User: The target is a fluoroacetyl-CoA-specific thioesterase-like domain-containing protein from leotiomyceta.

Target sequence: MSTSTNNSLELNSTRTAISSNAEIDQFPRVLATSRMVAFMEIAAARVLQPLLSPGQLSVGTSINVTHSAPTPVGAKVTAEAKYIGPKGKLYQFEVIAKDEAGEVGRGSHERAIVEIARLENGAKKSGASQ

Starting minibinder: NYLGGGNPADRLIWLLYLNAFLLSLEQMEEIYEMLKNSSDPRVAEAVKKALDMVRARDAGNEEEAERIWDEMEAMV

Computed backbone of the complex, before any changes:
């Protein structure tokens, strides 16, 4: 696989999000940490995508990041994942998010490759036993 | 919910939300066929949204794809 050592991918996303909840009154409208983490995970998953066989996805097994600067809603955010190496069956990444003003977060991330059928069986079992 | 949301359906929906952006239409269609008849209606809904998102992306409709992704985020 020619992409096994791919150290970074870019995922550009521009979006405007307006929450009608508490943010209407007092909070500035800024990128949520959960959305920054989603961008970072997508960047890491992109590194692994060429390794997936039919019926597989990758799943994050850990995420440890700092979200160090706010980004206004509507601003462009780029997430980047750098493959560091294996740890057992897990894939290790450094993840970074940036906006036009610079870095807004960084940290470490682990992923595993899983079979979708195994995850579906868990969902069916939960529903059936409840 | 990232670190082990309690039930498997939530984990599957979250995985669909994070992975759908990256999948080819062919890969997403395969996953849709596996999950479209899930006994959990939220899983069935999420996999349909993921397929619709990939179709919108491939049609060049980035605004529609991002709108659908926001809807999937609300399911997580």
């Amino acid at each position: 696989m020619s992409t096994s050592t791919n150290n970074s991918l870019e995922l550009n996303s521009t979006r405007t999000a307006i929450s009608s909840n508490a943010e209407i009154d007092q909070f500035p409208r800024v990128l949520a940490t959960s959305r920054m983490v989603a961008f970072m995970e997508i960047a890491a998953a992109r590194v692994l995508q060429p390794l997936l066989s039919p019926g597989q996805l990758s799943v994050g097994t850990s995420i440890n990041v700092t979200h160090s600067a706010p980004t206004p809603v509507g601003a462009k955010v780029t997430a980047e994942a750098k493959y560091i190496g294996p740890k057992g069956k897990l894939y290790q990444f450094e993840v970074i998010a940036k906006d036009e003003a610079g870095e807004v977060g960084r940290g470490s991330h682990e992923r595993a490759i899983v079979e979708i059928a195994r995850l579906e069986n868990g969902a069916k079992k939960s529903g059936a036993s409840q | 919910n990232y670190l082990g949301g309690g039930n498997p359906a939530d984990r599957l929906i979250w995985l669909l939300y994070l992975n759908a952006f990256l999948l080819s239409l062919e890969q997403m269609e395969e996953i849709y066929e596996m999950l479209k008849n899930s006994s959990d209606p939220r899983v069935a809904e999420a996999v349909k949204k993921a397929l619709d998102m990939v179709r919108a992306r491939d049609a060049g409709n980035e605004e529609e794809a991002e709108r659908i992704w926001d809807e999937m985020e609300a399911m997580v």

All structures and binding outcomes discussed here are computed predictions, not measurements.

What does L18->I do in the binder's first helix?

Advisor: Predicted affinity rises sharply, and this variant becomes the reference. Leucine lies against A38 and E41 on a target helix. Isoleucine keeps both and also reaches target I42, while binder L15 picks up target L57. The two side chains are equally large, so the benefit probably comes from shape: isoleucine branches closer to the backbone.

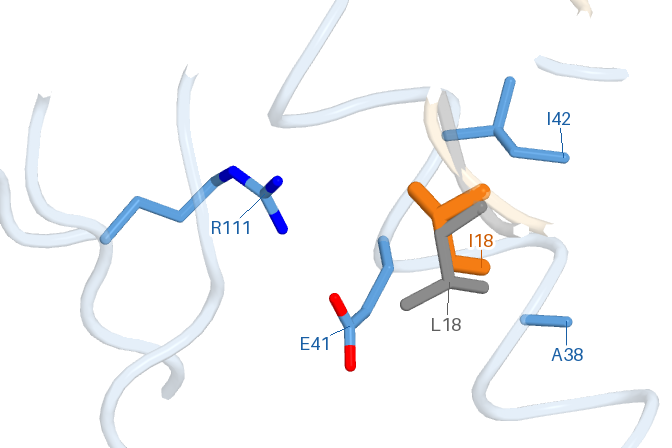
L18->I, with the old side chain in gray, the new one in orange, and target A38, E41, I42 and R111 in blue. Each close-up shows one of several predicted models, with close polar atoms joined by dashes; the text follows the consensus of the predictions, so the two can differ.

User: What about a charge at that position, I18->R?

Advisor: This is predicted to destabilize the complex severely. Arginine forms a salt bridge with target E41 but gives up isoleucine's packing, and binder W14 loses its hold on target A38 and E41. New contacts from binder L22 to target I42 and from binder Q27 to the backbone of target Q56 do not appear to compensate.

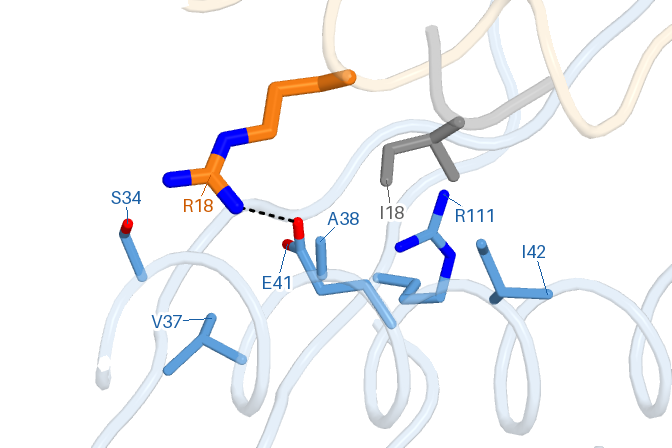
I18->R beside target A38, E41 and I42.

User: And a smaller, neutral side chain, I18->N?

Advisor: It is expected to hurt badly. Where isoleucine sits against target A38, E41 and I42, there are no new contacts to compare, because the binder cannot be placed reliably. A polar amide may be a poor substitute for hydrocarbon on this patch.

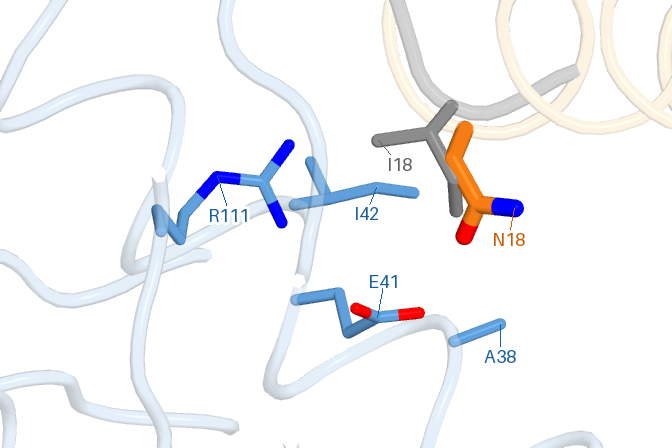
I18->N with target A38, E41, I42 and R111.

User: How does the neighbouring mutation N19->R fare?

Advisor: The modelled interaction gets much weaker. Binder N19 rests on target L57 and hydrogen-bonds to the backbone of S58, both in a strand. With arginine, the binding pose becomes uncertain. Its long, charged side chain plausibly cannot reproduce that close polar contact.

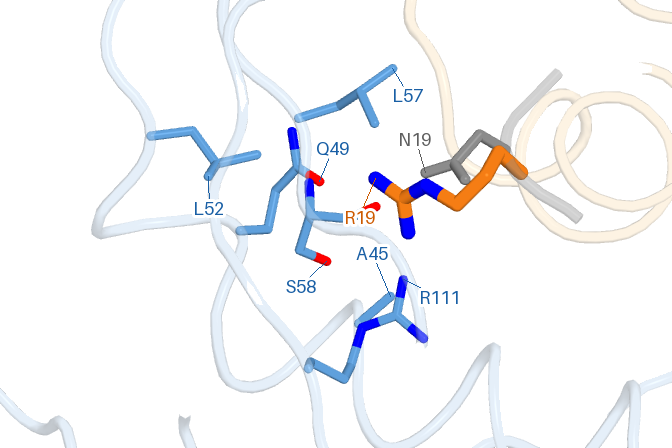
N19->R near target Q49, L57, S58 and R111.

User: What happens with E66->Q in the binder's fourth helix?

Advisor: It is predicted to be tolerated, with no real gain, so the reference stays. Glutamate has no consistent target partner, and glutamine only grazes target R35. The negative charge seems to matter little at this fringe position.

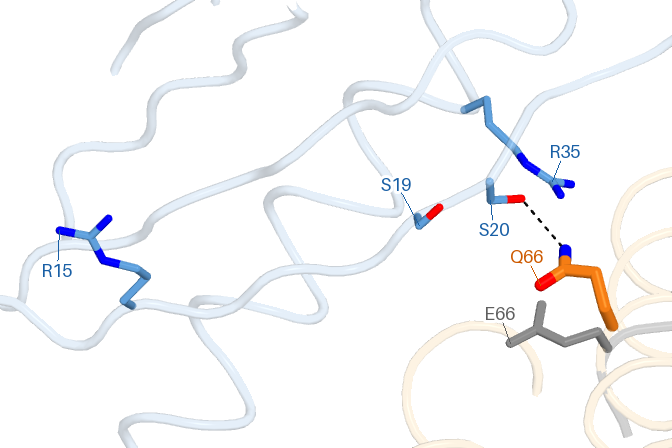
E66->Q with target R15, S19, S20 and R35.

User: Back in the first helix, what does I18->Y do?

Advisor: Predicted affinity falls steeply. No trustworthy pose emerges to replace isoleucine's fit against target A38, E41 and I42. The ring may be too bulky for the site, which would make size important here as well as polarity.

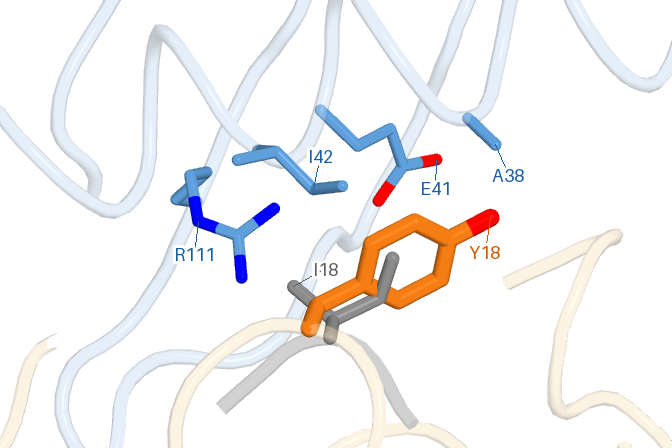
I18->Y alongside target A38, E41 and I42.

User: And L15->A, a turn earlier in that helix?

Advisor: This is expected to help, and it joins I18 in the reference. Leucine contacts target L57, V59 and L119, whereas alanine just brushes S58 and V59. Packing appears elsewhere, however: binder L12 meets target E120, binder L22 meets target I42, and binder L35 meets target I116. The smaller side chain may let the surrounding surfaces settle together.

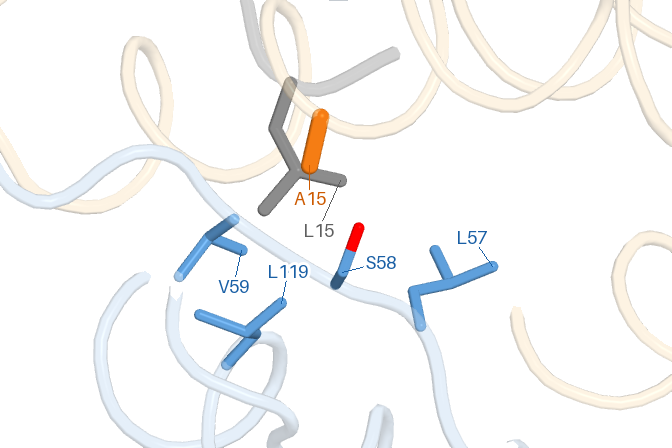
L15->A facing target L57, S58, V59 and L119.

User: What about S39->W, in a binder loop?

Advisor: Predicted affinity is essentially unchanged, and serine stays. Serine hardly reaches target K124, while tryptophan spreads over target E120, A123, K124 and G127. Binder D70 also gains a salt bridge with target R15. The contacts do not explain why these additions bring no benefit.

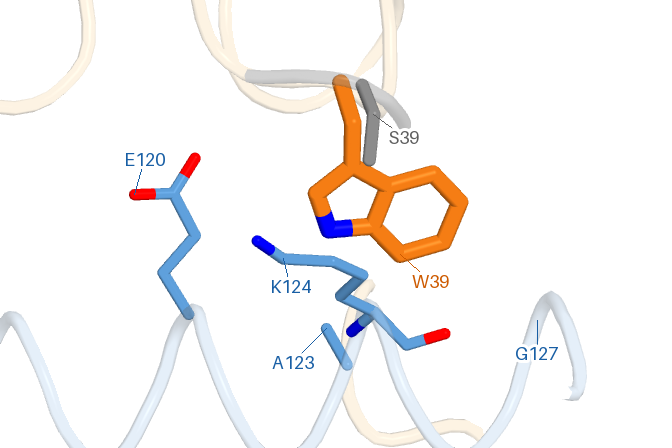
S39->W with target E120, A123, K124 and G127.

User: How does I18->R behave now that the binder carries A15?

Advisor: It is again predicted to be highly damaging. Arginine lies against target A38 and E41 and pairs with the charge of E41, but lacks isoleucine's contact with I42. Binder W14 and Y17 come away from target A38, and W14 loses its hydrogen bond to target E41. In both backgrounds, arginine seems to unsettle its neighbours.

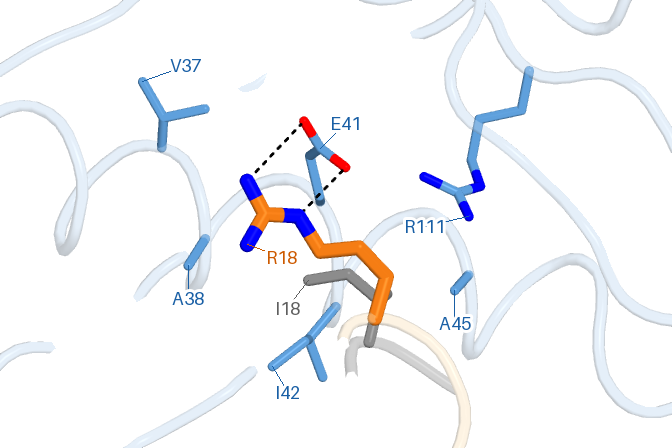
I18->R among target V37, A38, E41, I42 and A45.

User: What does lengthening the binder's amide with N19->Q do?

Advisor: The modelled interaction holds steady, so N19 remains. Glutamine still leans on target L57 and hydrogen-bonds to S58. Set beside the arginine variant, this suggests that the site accepts a little extra length in a neutral amide.

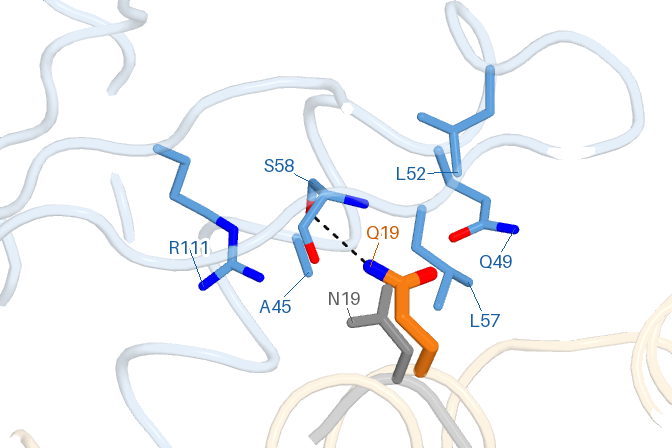
N19->Q near target Q49, L57 and S58.

User: What if the binder goes back to leucine, I18->L?

Advisor: That is expected to hurt, and isoleucine is kept. This time leucine touches the same target residues, A38, E41 and I42, so reaching I42 cannot be isoleucine's whole advantage. Binder N19 loses its hydrogen bond to the backbone of target S58, hinting that the shape at position 18 affects how the helix sits.

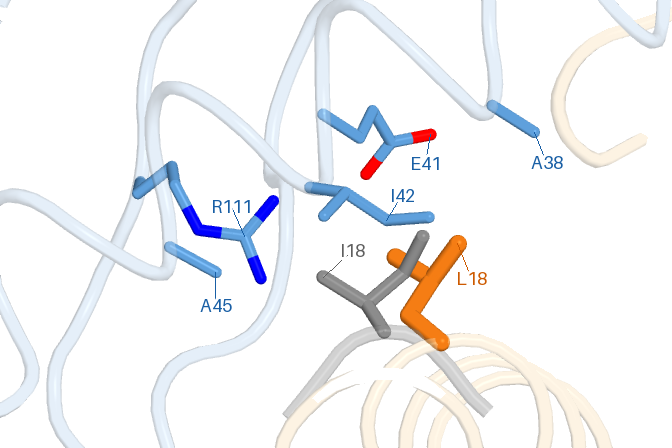
I18->L against target A38, E41, I42 and A45.

User: How about Y2->K, in the binder's N-terminal loop?

Advisor: It is predicted to be tolerated, without displacing the reference. Tyrosine hydrogen-bonds to target E41 and lies against E41 and I63, while lysine finds no lasting partner. Those tyrosine contacts apparently contribute less than their appearance suggests.

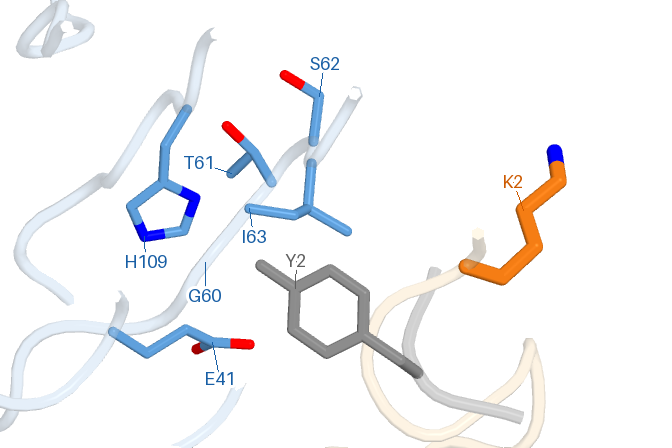
Y2->K with target E41, G60, T61, S62 and I63.

User: And M72->L in the binder's fourth helix?

Advisor: This is expected neither to help nor to hurt, and methionine stays. Neither side chain engages the target consistently, which fits a neutral exchange between two hydrophobic residues.

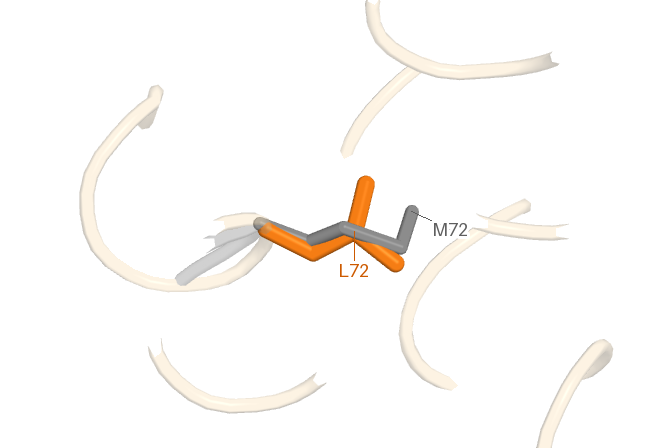
M72->L, with no target residue close enough to be drawn.

User: What does F21->P do, late in the binder's first helix?

Advisor: It is predicted to stabilize the complex and is carried forward with A15 and I18. Phenylalanine presses against target I42, which proline only skims, and binder Y17 gains a hydrogen bond to target R35. Proline usually disrupts helices. Near this helix's end, a change in the backbone or the loss of the ring may allow a better fit, though this variant cannot separate the two.

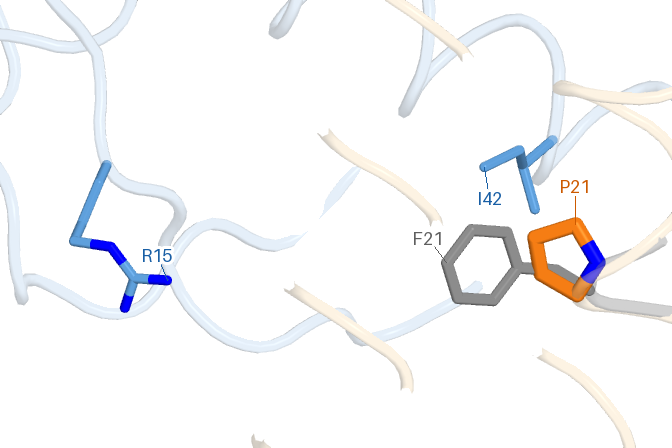
F21->P beside target R15 and I42.

User: What about L23->M in the loop that follows?

Advisor: Predicted affinity stays about level, so the reference keeps leucine. It makes only glancing contact with target Q49 and L57, and methionine does much the same while also grazing L52. Packing of binder Y2 with target E41 and of binder I31 with target L57 is lost at no evident cost.

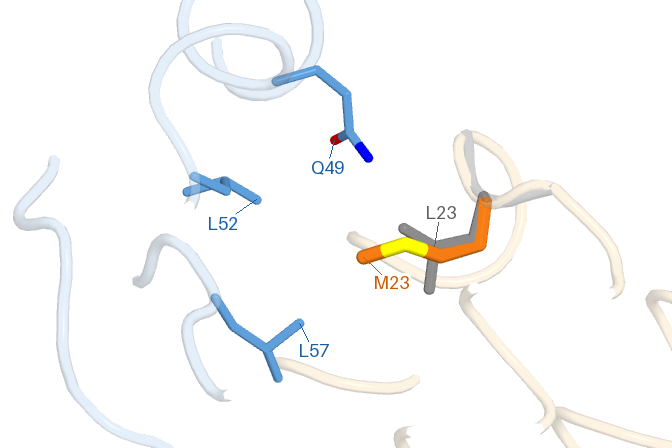
L23->M, with the old binder laid onto the new pose, near target Q49, L52 and L57.

User: How does the binder respond to Y2->S?

Advisor: The modelled interaction is about as strong as before, and the mutation is not adopted. Tyrosine here hydrogen-bonds to target E41 and runs along the strand from G60 to I63, whereas serine makes no persistent contact. As with lysine, the ring looks dispensable.

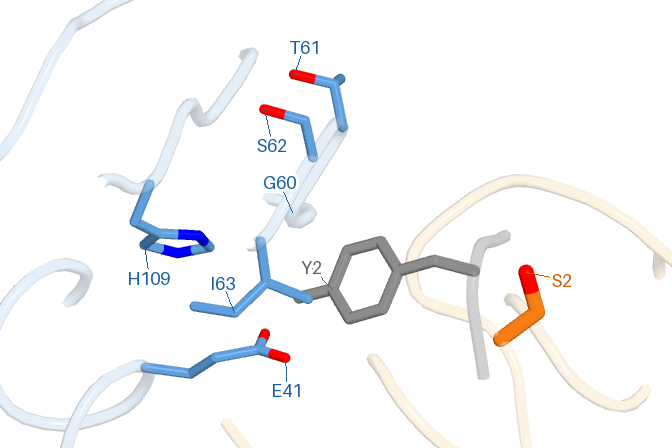
Y2->S with target E41, G60, T61, S62 and I63.

User: And an aromatic residue in the fourth helix, E66->Y?

Advisor: It is predicted to be tolerated but no better, so glutamate remains. In this reference, binder E66 lightly touches target T14 and R15. Tyrosine instead brushes target A17, I18, R35 and F39, apparently trading one set of marginal contacts for another.

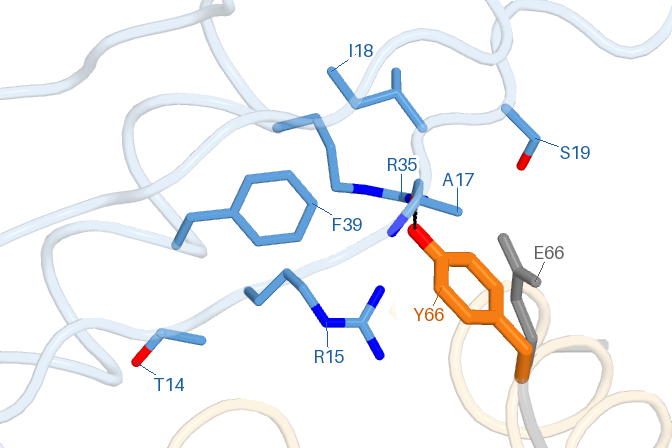
E66->Y near target T14, R15, A17, I18, R35 and F39.

User: What does M34->K do in the binder's second helix?

Advisor: Predicted affinity shows no clear change, and the reference stands. Methionine rests against target G55 and I116, while lysine makes only faint contact with G55 and E120. The nearby negative charge might offset the lost packing, but no salt bridge appears.

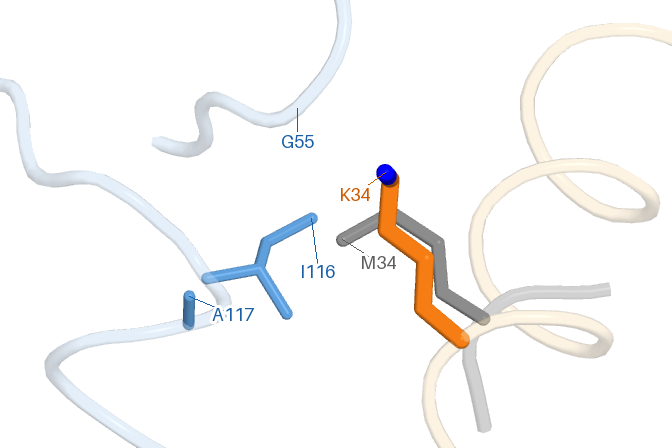
M34->K beside target G55, I116 and A117.

User: Which variant ranks best overall?

Advisor: The one combining L15->A, L18->I and F21->P. Its predicted binding is far stronger than that of the starting design, and its interface is modelled with confidence.

Final sequence: NYLGGGNPADRLIWALYINAPLLSLEQMEEIYEMLKNSSDPRVAEAVKKALDMVRARDAGNEEEAERIWDEMEAMV

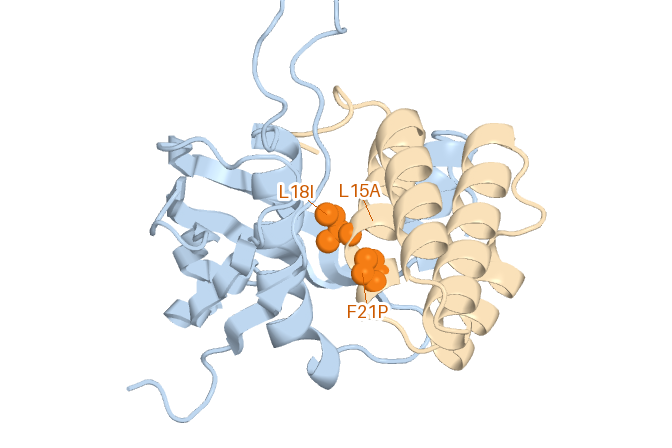
The whole final complex, with the target in pale blue, the binder in pale orange, and binder A15, I18 and P21 as orange spheres.

User: What does this target want from a binder?

Advisor: The predictions favor a first helix that fits closely between the target's helix around A38 to I42 and its strand around L57. Binder position 18 is best served by isoleucine, with leucine second. Position 19 favors a neutral amide, asparagine or glutamine, that can hydrogen-bond to target S58. Alanine at 15 and proline at 21 are preferred over the larger leucine and phenylalanine, even though they touch the target less.

Around this core, the final model places binder W14 and Y17 on target A38, with hydrogen bonds to target E41 and R35 respectively. Binder L22 and W69 cover target I42, binder I31 and L35 meet target I116, and the acidic binder residues D70 and E73 pair with target R35. No variant changes these positions, so their importance is inferred from contacts alone.

The predictions argue against arginine, asparagine or tyrosine at binder position 18 and against arginine at 19. They are indifferent to the mutations tried at 2, 23, 34, 39, 66 and 72. Overall, they favor a good fit at the centre of the interface over extra contacts at its edge.